Tuning a minibinder against thiosulfate/3-mercaptopyruvate sulfurtransferase

This site on thiosulfate/3-mercaptopyruvate sulfurtransferase poses a problem of mixed chemistry. A greasy helical patch of leucines and alanines lies among polar loops and charged side chains, so a binder has to cover nonpolar surface without cutting polar groups off from hydrogen-bond partners. The candidate is a three-helix minibinder of 65 residues.

Target sequence: MSSENNSKIIISKNSVENSADVRPQPALMDTHELAARLDRGDRVVLIDVRWSLAASLAKTEESTTPVGFEDYQSGHLPGALFVDLETELAAPPTREDGRHPLPSHEAFQETVRSLGIEQDDLVVVYDSVAGMSAARAWWLLSNAGIRCSVLDGGLNAWVSAGGALETGNVPRPQPSVVVLPWNLKPIVKHQDVASFAQFGSLLDARAGERYRGETEPIDPRAGHIRGAISAPTSENVTAEGYFKSTEALQARFAPLFTEGNEKDRPVAAYCGSGITASHQILALEVAGIEAALYPGSWSQWSADEHLPVATGNERTLD

Starting binder: MTEVEKLFLVIFGEEPSMPLDQFLKDGAHVRAYIKANGTPEDVADFDRLYAEALPKYEEFARRLQ

The two are predicted to dock like this:
Amino acid sequence: MSSENNSKIIISKNSVENSADVRPQPALMDTHELAARLDRGDRVVLIDVRWSLAASLAKTEESTTPVGFEDYQSGHLPGALFVDLETELAAPPTREDGRHPLPSHEAFQETVRSLGIEQDDLVVVYDSVAGMSAARAWWLLSNAGIRCSVLDGGLNAWVSAGGALETGNVPRPQPSVVVLPWNLKPIVKHQDVASFAQFGSLLDARAGERYRGETEPIDPRAGHIRGAISAPTSENVTAEGYFKSTEALQARFAPLFTEGNEKDRPVAAYCGSGITASHQILALEVAGIEAALYPGSWSQWSADEHLPVATGNERTLD
Amino acid sequence: MTEVEKLFLVIFGEEPSMPLDQFLKDGAHVRAYIKANGTPEDVADFDRLYAEALPKYEEFARRLQ
């Protein structure tokens, strides 16, 4: 029996009661504000989230060096801690759960503690790829009630503004003992995605050629989730690596939602494995739109040969 | 498209999408991956695609100054 009884879209609602006092932080911070906070001695926990798919593919099973760690050692913001995306911002990959499943509440709480983060800290996360990996850290920290911004323009913007760099590894401080809330950001569970694609706005954050099924060298099947809308998240940033303005992002997203009464429909995002979907969700938040994450993304969907796949430029509606 | 061309598009796209220094680093990573898992012809195919892309990334970097 299909989900005809589930004509309403199901989104995991964040707990409003749990989020009332913990979420006043803007998603983005510019380099001027960060520099000013550091100059006056404010406590800011800086997290370097260097990661790339190319480096991940090249990593051997014998290597114990985290993806992106050598880049971090060669230059990072002063005092920035490194976080290992593959082991600290993801659970181990499985065929059933995808290539970068969300970590458990308990595992992520231990990661936050190991970084010395306390409940009321401001955390600023950055990368060198326009927030594509830093947004994953932002999503998880926000989901756990920690105030977090992505540094807009990342490492390159910091250097361009005259910011100093340090080399080597900054040792982690004494672990904190923070007890974190959880599930403050919405998700779409794997079993609910097909219904969501039919009755909500499900955005595919991947490059258009992957959406169309023209190339897929990583996951088992080429194409997109039936009903998904092509919305490459790379179009949410300028050539200089800054997020586009609220107004520009609103103008970008509005045409994607104009068929039917889509402005009232819930929004969700997916990508290849759940990393860059967080970047799309951040861009949607800048535009004033709440969106759920499908954590398993294409990697989980495409692994099940029984799930429907569409190709080409068009949504395939029921 | 060849399998190397498909991988190249996934990592780098059709147009410059990352800073030049990141392109150089990821190019080396992808080449090492192809050398370990592919044929000499695959490596030659990568080198051709990389040589075509590199000037575009160099121009892209100059525009960002």

Every structure and binding effect here is computed, not measured. Each mutant makes one or more swaps in the running best, which at first is the starting binder.

1. Is the Y33->I mutant predicted to retain less affinity than the running best? Result: Yes, far less. Y33, on binder helix 2, rests against target L57, and with isoleucine there the binder has no reliable modelled placement. Isoleucine is also hydrophobic, so the reach or flat shape of the ring probably matters more than greasiness alone.

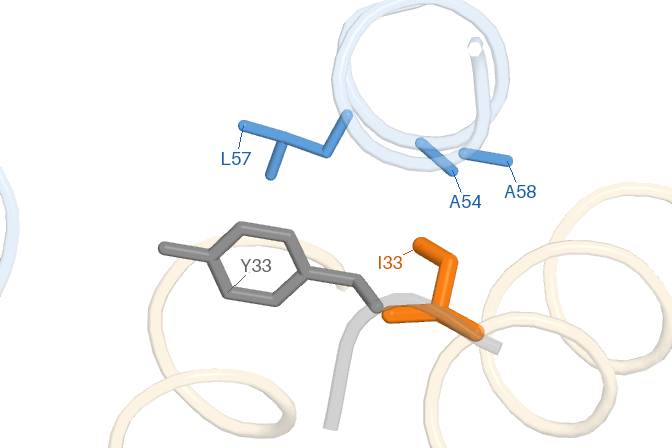
Y33->I beside target A54, L57 and A58, with the old side chain gray, the new one orange and target residues blue. Throughout, dashed lines are the polar contacts of just the one model drawn; the description keeps to bonds found in a majority of the models.

2. Does K6->N + H29->S outperform the running best in predicted binding? Result: No, it underperforms badly. K6, on binder helix 1, touches target T215 and makes a backbone hydrogen bond with it, while H29, on helix 2, covers target A54, A55 and A58. The mutant cannot be placed with confidence. Both side chains shrink and may fall short of their partners, but the blame cannot be apportioned.

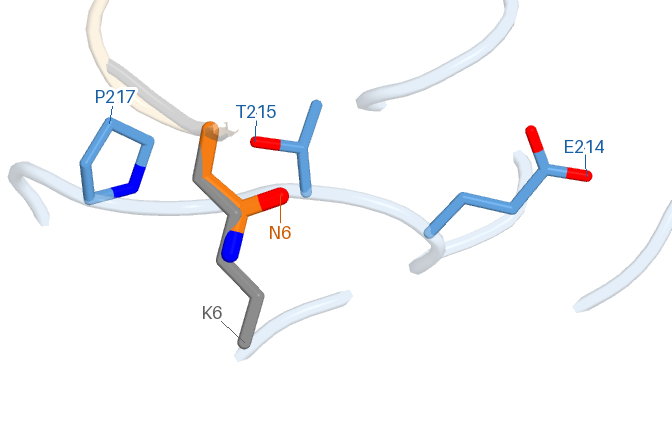
K6->N near target E214, T215 and P217, with the mutant laid onto the earlier design's pose.

3. Does H29->I weaken the modelled interaction? Result: Yes, it weakens it greatly. Where histidine spans target A54, A55 and A58, isoleucine meets only A55. Elsewhere, binder L7, I11 and K25 lose their packing against target P217, L53 and D71, respectively, while binder V10, I11 and E14 pick up target I218, L57 and E209. The flat ring may seat the whole binder on the alanines in a way that a branched chain cannot.

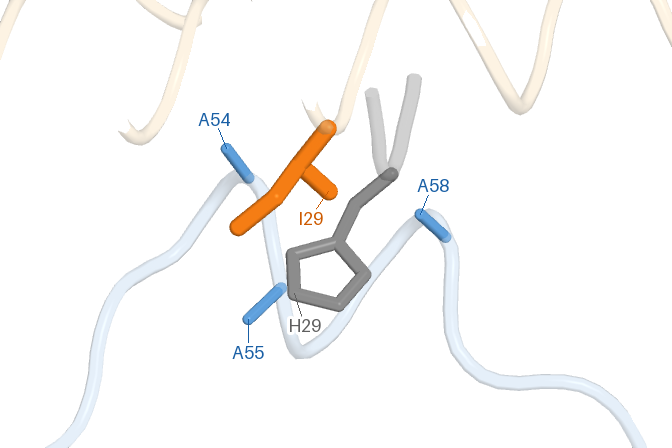
H29->I beside target A54, A55 and A58.

4. Might L64->I make this a weaker binder? Result: Not weaker; it is predicted to be stronger. On binder helix 3, leucine lies against target E240, whereas isoleucine lies against A239. A methyl group is plausibly a better neighbour for a hydrocarbon than a charged glutamate is, though so small a shift may not explain the whole gain. I64 is carried forward.

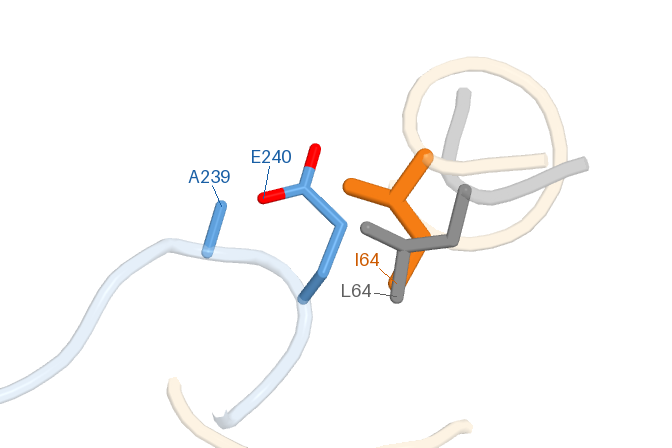
L64->I beside target A239 and E240.

5. Is Y33->I + A36->R expected to improve, impair or maintain binding? Result: It likely impairs it severely. In the running best, binder Y33 touches target L57 and A58, and A36, further along binder helix 2, has no lasting contact. No trustworthy arrangement emerges for the mutant. Losing the tyrosine could account for this, as in mutant 1, which leaves the arginine's effect unknown.

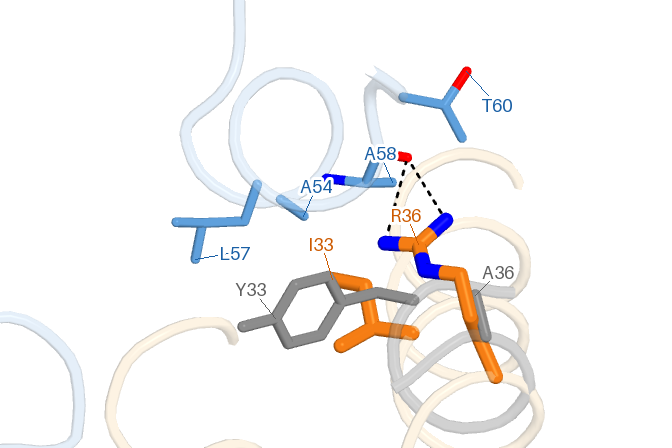
Y33->I + A36->R near target A54, L57, A58 and T60.

6. Does Y33->I alone, now alongside I64, retain less predicted affinity than the running best? Result: Yes, it retains much less. The ring that covers target L57 and A58 is gone, and the binder's position is again uncertain. The gain on helix 3 evidently cannot make up for this loss on helix 2.

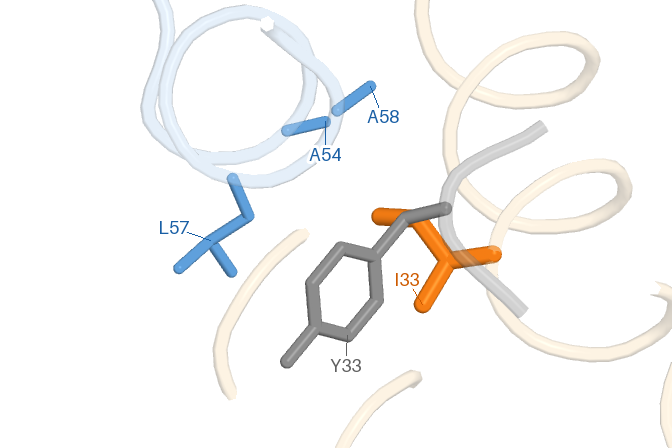
Y33->I with target A54, L57 and A58.

7. Is K6->Q + Y33->I computed to outperform the running best? Result: No, it underperforms by a wide margin. Before the swaps, binder K6 leans on target T215 and binder Y33 on target L57 and A58. Afterwards there is no dependable complex to inspect. Since Y33->I is so damaging alone, this says little about the glutamine.

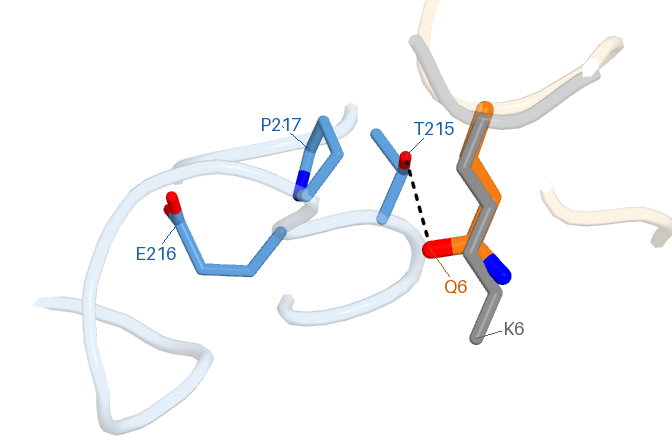
K6->Q beside target T215, E216 and P217.

8. Does A36->R by itself weaken the interaction? Result: No, the predicted interaction tightens. Alanine makes no steady contact, but arginine hydrogen-bonds to the backbone of target L57 and A58 and lies against T60. Its long side chain probably reaches carbonyls left exposed at the end of the target helix. Binder P19 also comes to touch target N156. R36 is kept, and its benefit appears to have been hidden by Y33->I in mutant 5.

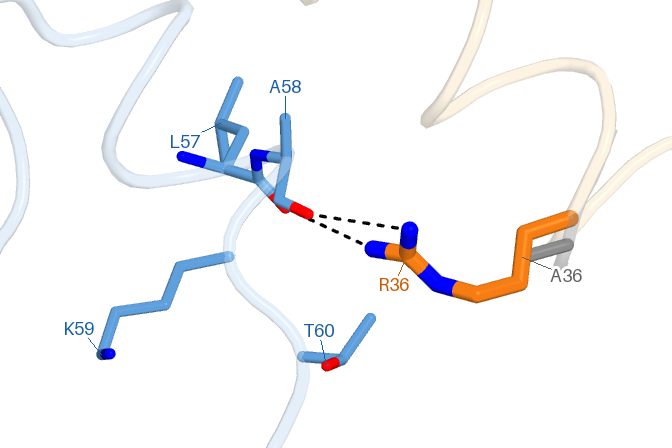
A36->R beside target L57, A58, K59 and T60.

9. Could you tell me whether I11->W + I64->Y makes a weaker binder? Result: Yes, a far weaker one by prediction. I11, on binder helix 1, nestles against target L53 and A54, and binder I64 by now touches both target A239 and E240. The mutant finds no convincing fit. Bulky rings may crowd these spots, but either swap could be responsible.

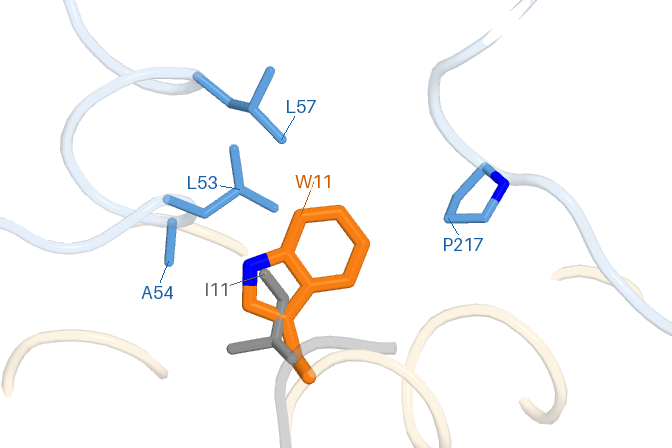
I11->W among target L53, A54, L57 and P217.

10. Should we expect L7->F to improve, impair or maintain binding? Result: It likely impairs it, and greatly. L7, on binder helix 1, sits against target P217, while phenylalanine meets target L57 and A58 instead. Binder L9 also parts from target E209, and binder P19 from target N156. The larger ring seems to find its new neighbours at the cost of the wider fit.

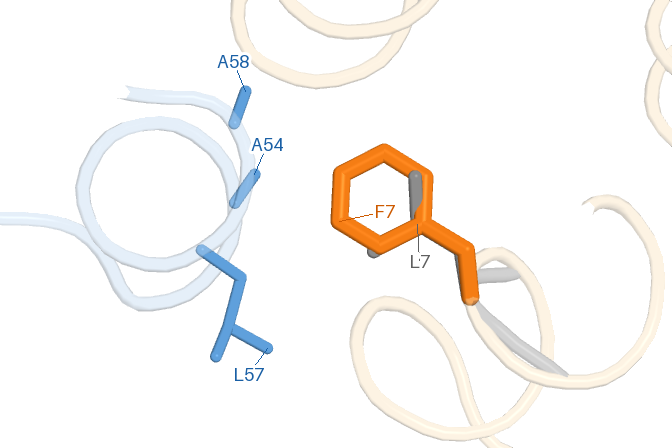
L7->F near target A54, L57 and A58, with the old binder laid onto the new pose.

11. Does the R36->Q mutant hold less computed affinity than the running best? Result: Yes, it holds less. Glutamine only grazes target T60, and the hydrogen bonds to the backbone of target L57 and A58 disappear. It can donate hydrogen bonds but is shorter and uncharged, which suggests that arginine's reach, and perhaps its charge, is what counts.

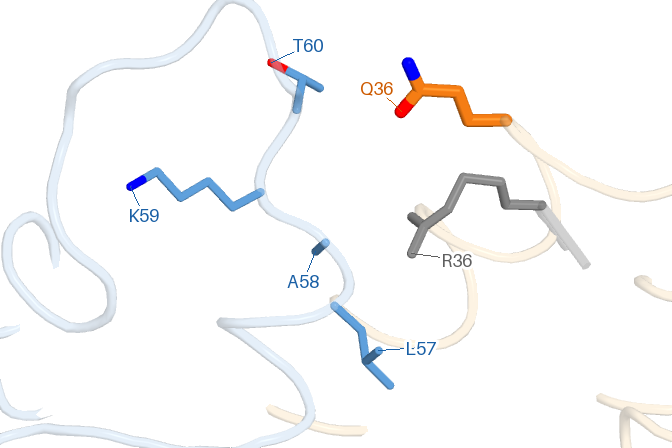
R36->Q beside target L57, A58, K59 and T60.

12. Does H29->W outperform the running best in modelled binding? Result: No, it falls far short. Histidine lies over target A54, A55 and A58, whereas the tryptophan mutant has no credible docked position. Being aromatic is apparently not enough, and the double ring may be too large for so close an approach.

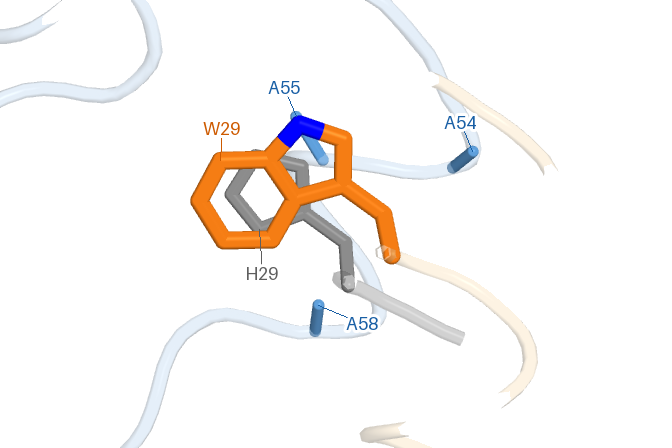
H29->W beside target A54, A55 and A58.

13. Is K6->Q + P19->R predicted to weaken the interaction? Result: No, the interaction tightens. Binder K6 merely rests on target T215. Glutamine keeps that contact, hydrogen-bonds to T215 and to the backbone of target E216, and touches P217. In the binder's loop, R19 adds a hydrogen bond to target N156, which proline only touches. Binder I64 loses contact with target E240. The new polar pairings probably explain the gain, though neither swap can be credited alone. Both are carried forward.

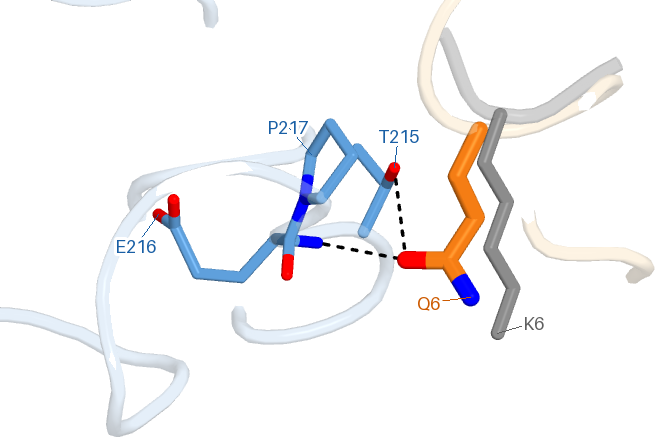
K6->Q with target T215, E216 and P217.

14. Would I11->L + H29->A make this a weaker binder? Result: Yes, it is predicted to be much weaker. Binder L11 keeps target L53 and A54 and adds L57, but binder A29 only brushes target A58, giving up A54 and A55. Binder Y33 gains contact with target A58, while binder R36 loses its hydrogen bond to the backbone of target L57. Earlier mutants make the missing histidine the likelier cause, but the leucine is not tested separately.

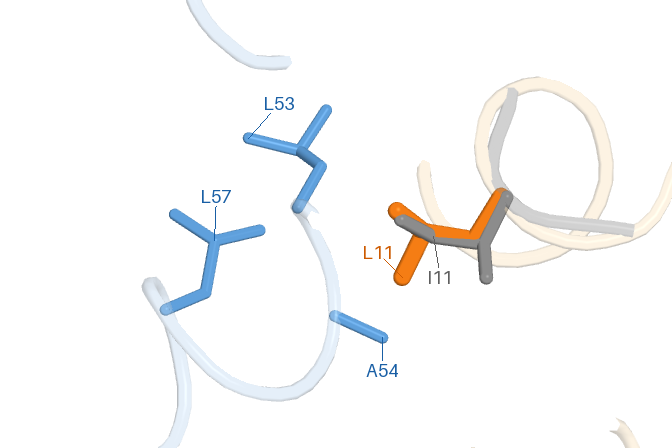
I11->L beside target L53, A54 and L57.

The overall best is mutant 13, which carries K6->Q + P19->R + A36->R + L64->I. It is predicted to bind far better than the starting design, and its interface is modelled with confidence.

Final binder: MTEVEQLFLVIFGEEPSMRLDQFLKDGAHVRAYIKRNGTPEDVADFDRLYAEALPKYEEFARRIQ

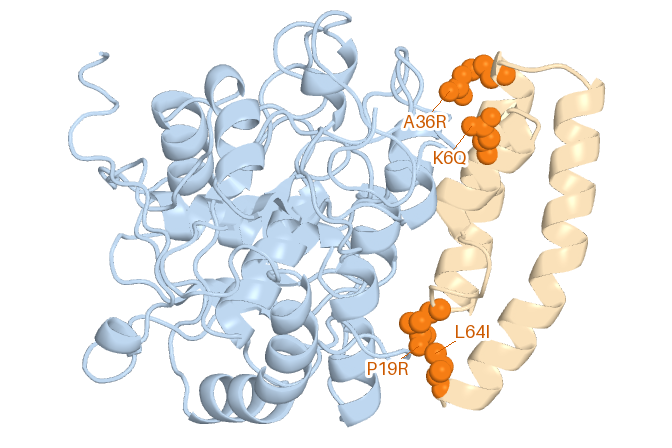
The whole final complex, with the target pale blue, the binder pale orange and the side chains that differ from the start as orange spheres.

What does this target want from a binder? The predictions favor a close fit over its leucine and alanine patch. That means a compact histidine ring at binder position 29, across target A54, A55 and A58, and a tyrosine at 33, against target L57. Aliphatic side chains complete the packing, with binder L7 on target P217, I11 on target L53 and A54, and I64 on target A239.

Around that packing, the predictions favor polar side chains long enough to reach a partner: arginine at binder position 36 for the backbone of target L57 and A58, and, taken as a pair, glutamine at 6 for target T215 and E216 and arginine at 19 for target N156. Binder Q22 and D26 hydrogen-bond to target S128 and S52, and binder K25 forms a salt bridge with target D71, though no swap tests their worth.

The predictions disfavor isoleucine at binder position 33, any of the tried replacements for H29, phenylalanine at 7 and a shorter side chain at 36. Large rings at 11 and 64 also fare poorly, at least when introduced together.